# A nanobody against the RelE/StbE toxin, change by change

The target is the RelE/StbE replicon stabilization toxin.

Target sequence: MKRVSVRLTPEAEKIYESLISKASHSKQEETILNAFHQKIELIKNDVHYGNPVAKRLIPSEYKTKYEVKNLFRVELPGFWRMLYTLTTGNPDIDTLVIVIDIIDHKKYDKVFGYKR

Starting nanobody sequence: QVQLVESGGGLVQAGGSLRLSCAASGRISRLNVMGWYRQAPGKQRELVAAIRYKDYTDYGDFVKGRFTISRGNAKNTVYLQMNSLSVEDTAVYYCAASTRVQFPKGGNDTDAFQYWGQGTQVTVSS

Co-folded model of the target and the binder:
């Protein structure tokens, strides 16, 4: 059995916590949150589940702040996206998945530029 | 600083049931995950169960539907209902928690958990 763990950056955690807070009174955020959890399960079973982002298209912010060497994109409802990277785990984890960002359409365009 | 207090461990005959409880106290930010690990003599600590927001749960493969993790009405309290116990379930059971968001699968992702209880012994006799 492949040992996998999914963790979030501090920035991604803030967004996740915002979704949790809003989900109690918003169907849209509840739907996004539930889909996020489903995608986490898919990634735990196949860490290459997401669509790879070409290295030249990886935002420099991610490269400098998190030393990202690879990036994957997962679509979520409402034009939201989850972005994650794969890295070496520790002796107890074969693959560590780090969710770099969970972003809506507007923030995605800002981070990746207007055109991809 | 968060303190985790386990209770409910003890001696039980094979086929029996136990219910473990864990309550977090102290200076509490929201705990995004709480759960249980176990360690038998000579073995590595292994995930038994974890629970997160909206009752999203994970279980170790060895659980095979016999155990159920749930939240209590009290804030930051979790229970582990353990049914159909066998001698192979004999171990020290540790409550674990984190303010960080993580989703473990398999292995000993113990580095992901910030807080640990002192453990409660579960002994299953034949």
């Amino acid at each position: 059995m492949k040992r996998v763990s999914v963790r979030l950056t501090p920035e991604a955690e803030k967004i996740y916590e915002s979704l949790i807070s809003k989900a109690s009174h918003s169907k849209q955020e509840e739907t996004i949150l539930n889909a996020f959890h489903q995608k986490i399960e898919l990634i735990k079973n196949d860490v290459h589940y997401g669509n790879p982002v070409a290295k030249r298209l990886i935002p420099s912010e991610y490269k400098t702040k998190y030393e990202v060497k690879n990036l994957f994109r997962v679509e979520l409802p409402g034009f939201w996206r989850m972005l994650y990277t794969l890295t070496t785990g520790n002796p107890d984890i074969d693959t560590l998945v780090i969710v770099i960002d969970i972003i809506d359409h507007k923030k995605y365009d800002k981070v990746f530029g207007y055109k991809r | 600083q968060v303190q985790l207090v386990e209770s409910g461990g003890g001696l039980v005959q094979a086929g029996g049931s136990l219910r473990l409880s864990c309550a977090a106290s102290g200076r509490i930010s929201r705990l995004n995950v709480m759960g249980w690990y176990r360690q038998a003599p000579g073995k590595q600590r292994e995930l038994v169960a974890a629970i997160r927001y909206k009752d999203y749960t994970d279980y170790g493969d060895f659980v095979k539907g016999r155990f159920t993790i749930s939240r209590g009405n009290a804030k930051n309290t979790v229970y582990l209902q353990m049914n159909s116990l066998s001698v192979e379930d004999t171990a020290v059971y540790y409550c674990a928690a984190s303010t960080r968001v993580q989703f473990p699968k398999g292995g000993n992702d113990t580095d992901a958990f910030q807080y640990w209880g002192q453990g409660t012994q579960v002994t299953v006799s034949s």

All structures and binding outcomes described here come from computation, and none has been measured in an experiment.

## The binder's CDR3 loop

The first variant is Pro104→Asn + Lys105→Leu, in the binder's CDR3 (numbering runs sequentially along each chain, not by an antibody scheme). The starting design cannot be placed reliably on the target, so neither old residue has known partners. Predicted affinity is essentially unchanged, and the starting sequence remains the working design. Removing a rigid proline and a positive charge leaves the placement just as uncertain.

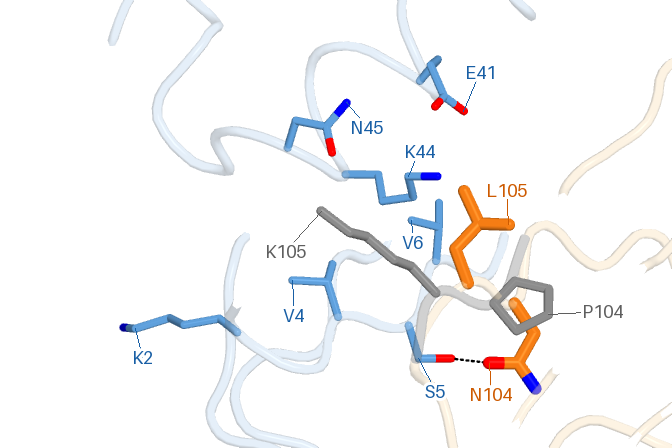
Pro104→Asn + Lys105→Leu, with old side chains in gray, new ones in orange, and target residues including Val4, Lys44 and Asn45 in blue. Throughout, dashed lines are the polar contacts of just the one model drawn; some don't hold up in repeat predictions, and the text doesn't count them.

Asp109→Arg reverses a charge farther along the loop, again with no dependable contacts to go on. The calculation disfavors it. This variant also lacks a well-defined binding mode, so no particular interaction explains the result.

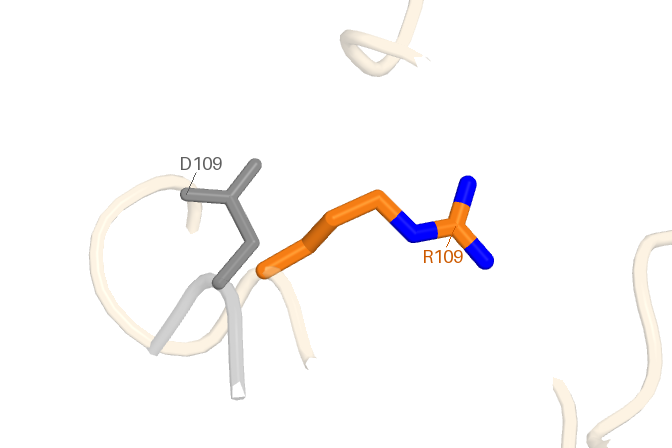
Asp109→Arg, with the old binder laid onto the new pose and no target residue near enough to draw.

Phe103→Val + Asp109→Leu replaces an aromatic ring and an acid, both without assignable partners, with aliphatic side chains. The pair is predicted to be harmful. The complex stays ill-defined, and either change could be responsible.

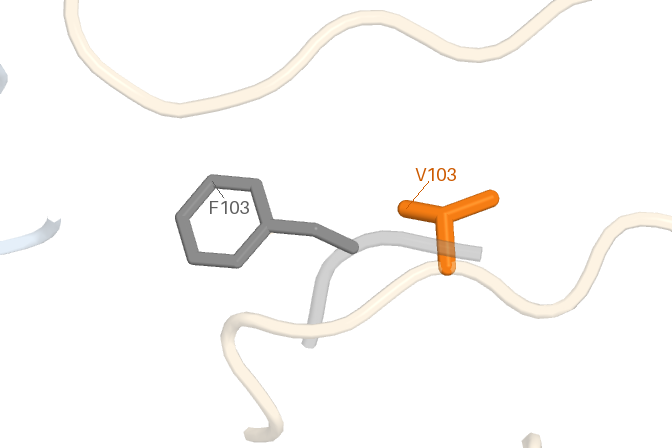
Phe103→Val, with the old binder superimposed on the new pose and no target residue within drawing range.

Arg100→Asp turns a positive CDR3 residue negative; what the arginine touches is likewise uncertain. Predicted affinity is lower, so the starting sequence is retained. With no trustworthy arrangement before or after, the cause remains open.

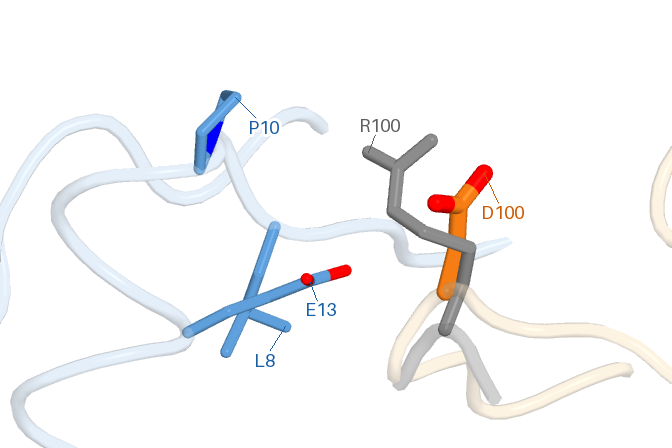
Arg100→Asp, shown with target Leu8, Pro10 and Glu13.

Gln102→Ser shortens a polar side chain that has no established contacts. This variant is favored by the calculation and becomes the working design. The binder now takes a definite position, with Ser102 just grazing Val6 and Arg7 on a target strand. Since serine contributes so little directly, the benefit may come from making room for the loop to lie along that strand.

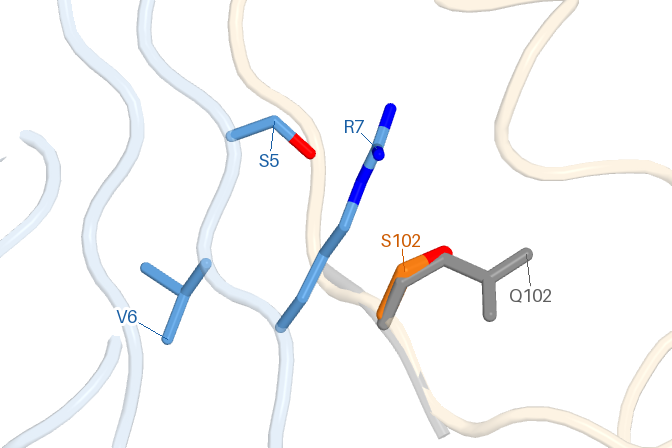
Gln102→Ser beside target Ser5, Val6 and Arg7.

## Around target Glu17 and Lys44

Asn32→Arg + Gln114→Asp alters CDR1 and CDR3 together. Binder Asn32 hydrogen-bonds to Glu17 on a target helix, while Gln114 has no persistent contact with the target. The combination is predicted to boost binding, and both changes are carried forward.

Arg32 lies against Glu17 and forms a salt bridge with it, although binder Val101 loses its packing against target Leu8. Asp114 still has no regular partner. The new charge pair is the likeliest source of the gain, but neither change is tested alone.

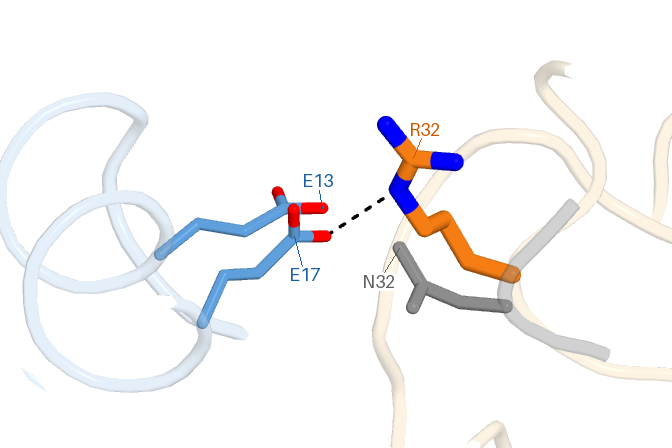
Asn32→Arg with target Glu13 and Glu17.

Pro104→Phe replaces a proline that only brushes target Val4, Ser5 and Lys44. The result is superior by the score, and Phe104 joins the working design. Its backbone makes a hydrogen bond to Lys44. No firm packing by the ring accounts for the improvement, so phenylalanine may act indirectly, encouraging a loop shape that presents the backbone to the lysine.

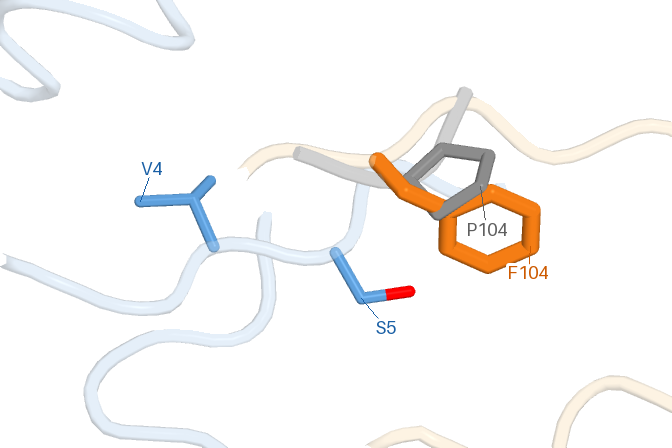
Pro104→Phe next to target Val4 and Ser5.

## The hydrophobic pocket and the strand beside it

Phe103→Tyr adds a hydroxyl to a closely surrounded ring. Binder Phe103 forms a main-chain hydrogen bond with the backbone of target Val6, and its side chain nestles among Val6, Phe36, His37 and Ile40. Predicted affinity is far lower, and phenylalanine stays.

The variant can no longer be positioned with confidence. This largely nonpolar pocket probably offers neither suitable space nor a hydrogen-bond partner at the ring's tip, and burying an unpaired hydroxyl is costly.

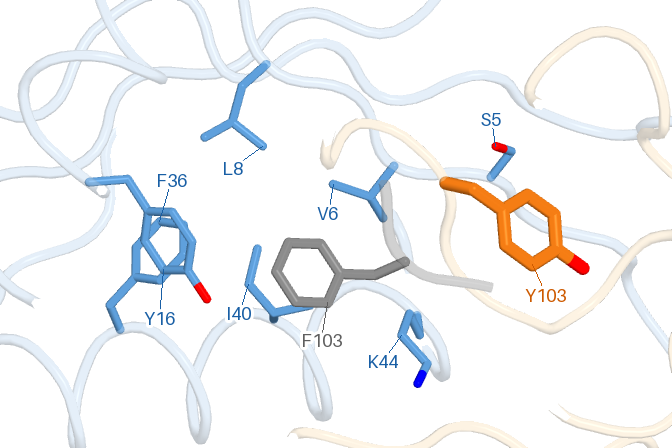
Phe103→Tyr, with the variant laid onto the earlier design's pose, among target residues including Val6, Leu8, Tyr16, Phe36 and Ile40.

Next door, Phe104→Asp puts a small acid in place of the residue whose backbone bonds to target Lys44. The calculation strongly disfavors the change. Asp104 lacks that bond and only skims Val4, Ser5 and Lys44, much as proline did. Simply being rid of proline therefore seems insufficient; the bulk or nonpolar character of phenylalanine may help set the backbone's position.

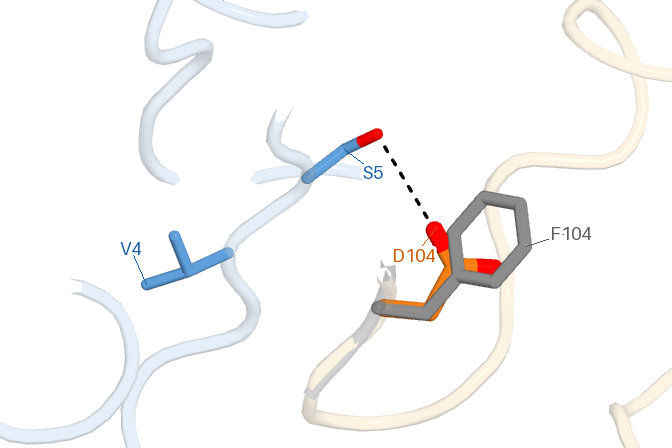
Phe104→Asp with target Val4 and Ser5.

Asp58→Gly + Ser102→Phe involves both CDR2 and CDR3. Binder Asp58 forms a salt bridge with target Lys44 while sitting near the similarly charged Glu41, and Ser102 lightly touches Val6 and Arg7. Together the changes are predicted to diminish binding, and neither is kept.

Phe102 rests against Arg7, but Gly58 makes no lasting contact. The lost salt bridge may outweigh the added packing, or a large residue at 102 may hinder the loop, as glutamine possibly did.

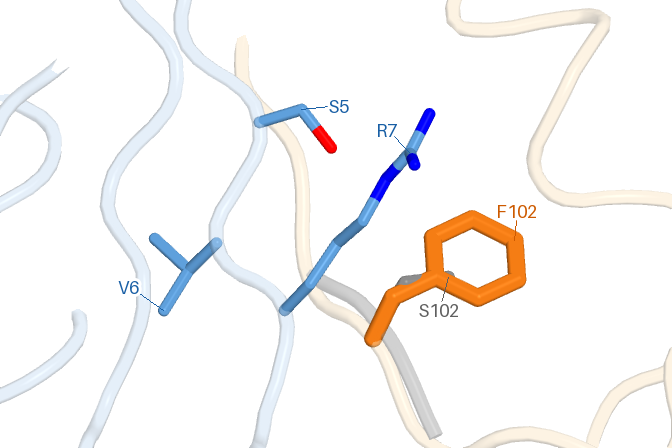
Ser102→Phe alongside target Ser5, Val6 and Arg7.

## The helix bearing target Glu13 and Glu17

In Tyr56→Ser + Val101→Tyr, CDR2 gives up a tyrosine and CDR3 acquires one. Binder Tyr56 leans on target His37 and Glu41 and hydrogen-bonds to the latter. Val101 packs against target Glu13 and Tyr16, with a hydrogen bond from its backbone to Glu13. Predicted affinity is higher, making this variant the working design.

Tyr101 keeps the valine's contacts and extends to Glu17, adding packing and a hydrogen bond. Neighboring binder Arg100 now bonds to the backbone of target Leu8 and lies against Glu13 in a salt bridge. Ser56 retains only a faint contact with His37. A better fit along the acidic helix plausibly outweighs what Tyr56 provided, though the smaller serine could also help the binder settle.

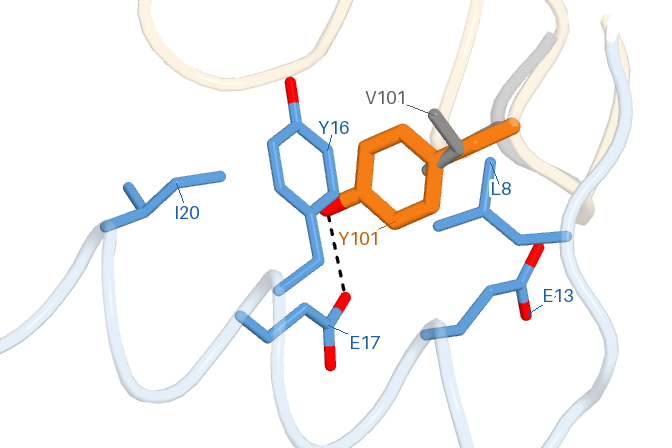
Val101→Tyr with target Leu8, Glu13, Tyr16, Glu17 and Ile20.

Tyr101→Arg + Asp111→Asn exchanges the tyrosine spanning target Glu13, Tyr16 and Glu17 for a positive residue, and neutralizes an aspartate that hydrogen-bonds to target Asn90. The variant is far inferior by the score and is dropped.

Arg101 forms salt bridges with both glutamates and still packs against Glu13 and Tyr16. Asn111 rests on Asn90 and bonds through its backbone to target Arg7. However, binder Arg100 loses its hold on Leu8 and Glu13. The adjacent arginines may compete for Glu13, though the change at 111 could share the blame. A new salt bridge has to be weighed against whatever its neighbors give up.

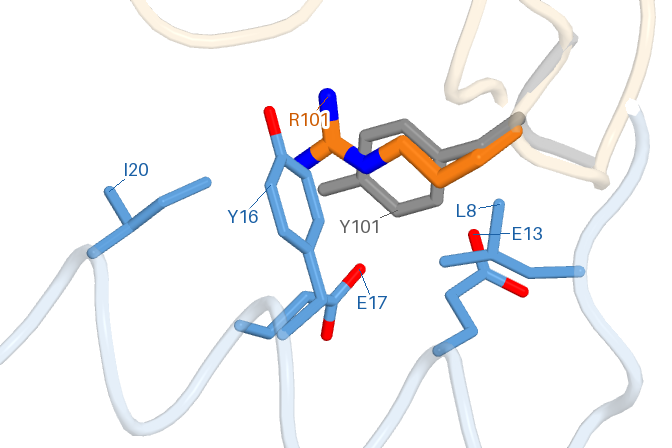
Tyr101→Arg with target Leu8, Glu13, Tyr16, Glu17 and Ile20.

## The target's N-terminal strand and its surroundings

Gly107→Arg places a long, charged side chain where the binder makes only glancing contact with target Arg3 and Asp92. It is predicted to be very harmful. Arg107 forms no salt bridge with Asp92 and merely brushes Arg3, while binder Lys105 loses its packing against target Asn45. The loop may need glycine's conformational freedom here, and a positive charge near Arg3 could add repulsion.

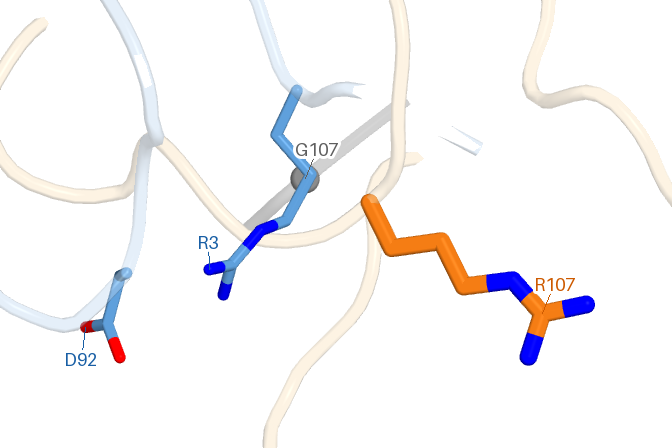
Gly107→Arg near target Arg3 and Asp92.

Asp109→Trp + Ala112→Leu introduces larger hydrophobic residues. Binder Asp109 hydrogen-bonds to target Ser5, packs against Ser5 and Ile93, and forms a salt bridge with Arg7, which Ala112 scarcely reaches. This pair is disfavored by the calculation, leaving the working design as it is.

Trp109 spreads over target Arg3, Val4, Ser5 and Asp94, and binder Leu112 and Arg100 both press against Arg7. The aspartate's polar bonds disappear, however. So do the packing of binder Arg32 on Glu17 and Lys105 on Asn45, and the bond from binder Asp111 to Asn90. The added bulk seems a poor trade for these matched interactions, although the two changes cannot be judged separately.

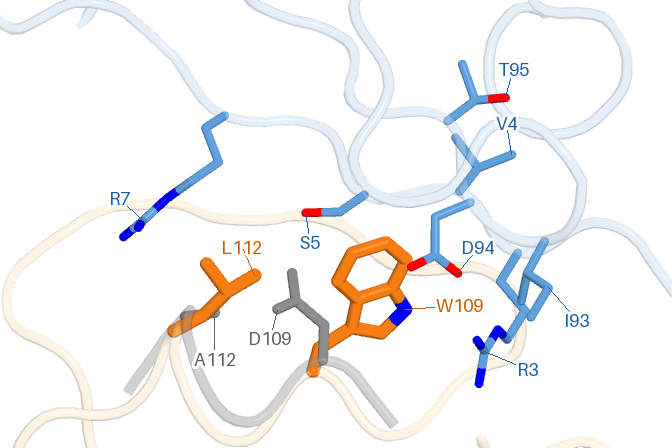
Asp109→Trp + Ala112→Leu with target residues including Arg3, Ser5, Arg7, Ile93 and Asp94.

The next variant is Phe103→Trp + Asn108→Asp. In the working design, Phe103 contacts target Leu8 and Tyr16 as well as Val6, Phe36, His37 and Ile40, and Asn108 sits against target Asp92. Predicted affinity is lower, and neither change is adopted.

Trp103 keeps the backbone bond to Val6 and the pocket contacts except His37, while binder Tyr53 now meets target Leu33 and His37. Binder Arg32 stops packing against Glu17. Binder Arg100 loses its Leu8 bond and Glu13 packing, and approaches the target's positive Arg7. The larger ring may be shifting the binder, but Asp108, still against Asp92, also brings two acids together.

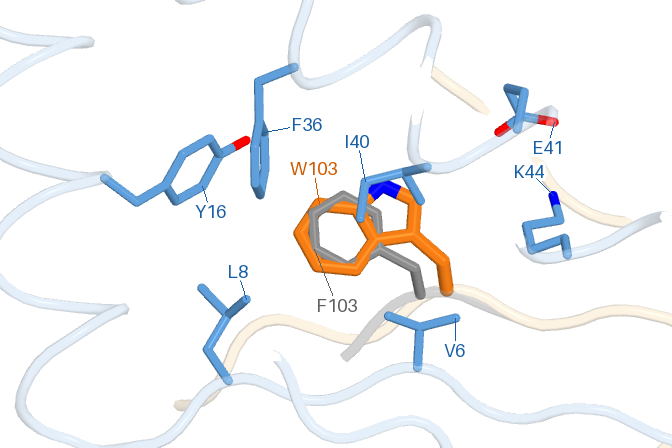
Phe103→Trp among target residues including Val6, Leu8, Tyr16, Phe36 and Ile40.

Lys105→Glu reverses the charge of a residue that pairs its backbone with that of target Val4, lies along Lys44 and Asn45, and hydrogen-bonds to Asn45. The change is predicted to diminish binding. Glu105 preserves the Val4 bond and the packing against Lys44, but loses Asn45 and sits close to the target's negative Glu41. Lost contacts and repulsion probably both contribute, and no salt bridge to Lys44 forms to offset them.

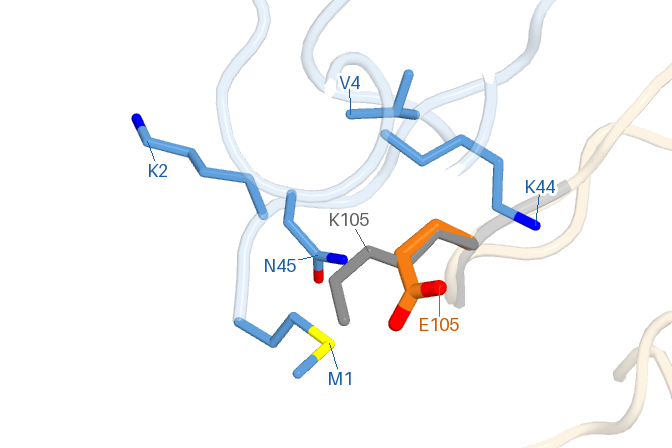
Lys105→Glu with target Met1, Lys2, Val4, Lys44 and Asn45.

## The interface as a whole

The best design carries Asn32→Arg + Tyr56→Ser + Val101→Tyr + Gln102→Ser + Pro104→Phe + Gln114→Asp. Its predicted affinity is far higher than that of the starting nanobody, and its interface is modelled with confidence.

Final sequence: QVQLVESGGGLVQAGGSLRLSCAASGRISRLRVMGWYRQAPGKQRELVAAIRYKDSTDYGDFVKGRFTISRGNAKNTVYLQMNSLSVEDTAVYYCAASTRYSFFKGGNDTDAFDYWGQGTQVTVSS

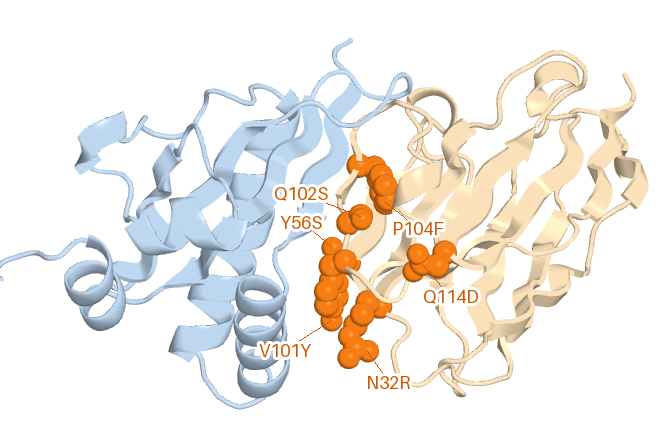
The final complex, with the target in pale blue, the binder in pale orange, and side chains that differ from the start as orange spheres.

The predictions favor a CDR3 that runs along the target's N-terminal strand, pairing the backbones of binder residues 103 and 105 with Val6 and Val4. Phenylalanine is the preferred side chain at 103, filling the pocket between strand and helices. Small serine at 102, phenylalanine at 104 and glycine at 107 appear to support that arrangement.

Around this core, the calculation favors complementary polar groups. Binder Arg32, Arg100 and Tyr101 engage the helix bearing Glu13 and Glu17. Binder Asp58 and Asp109 pair with target Lys44 and Arg7, and binder Lys105 bonds to Asn45.

The changes most clearly predicted to be harmful are a ring hydroxyl at 103, an acid at 100, 104 or 105, and arginine at 107 or 109. Paired changes also argue, less directly, against arginine at 101 and extra bulk at 102, 103, 109 or 112, where new contacts come with the loss of existing ones.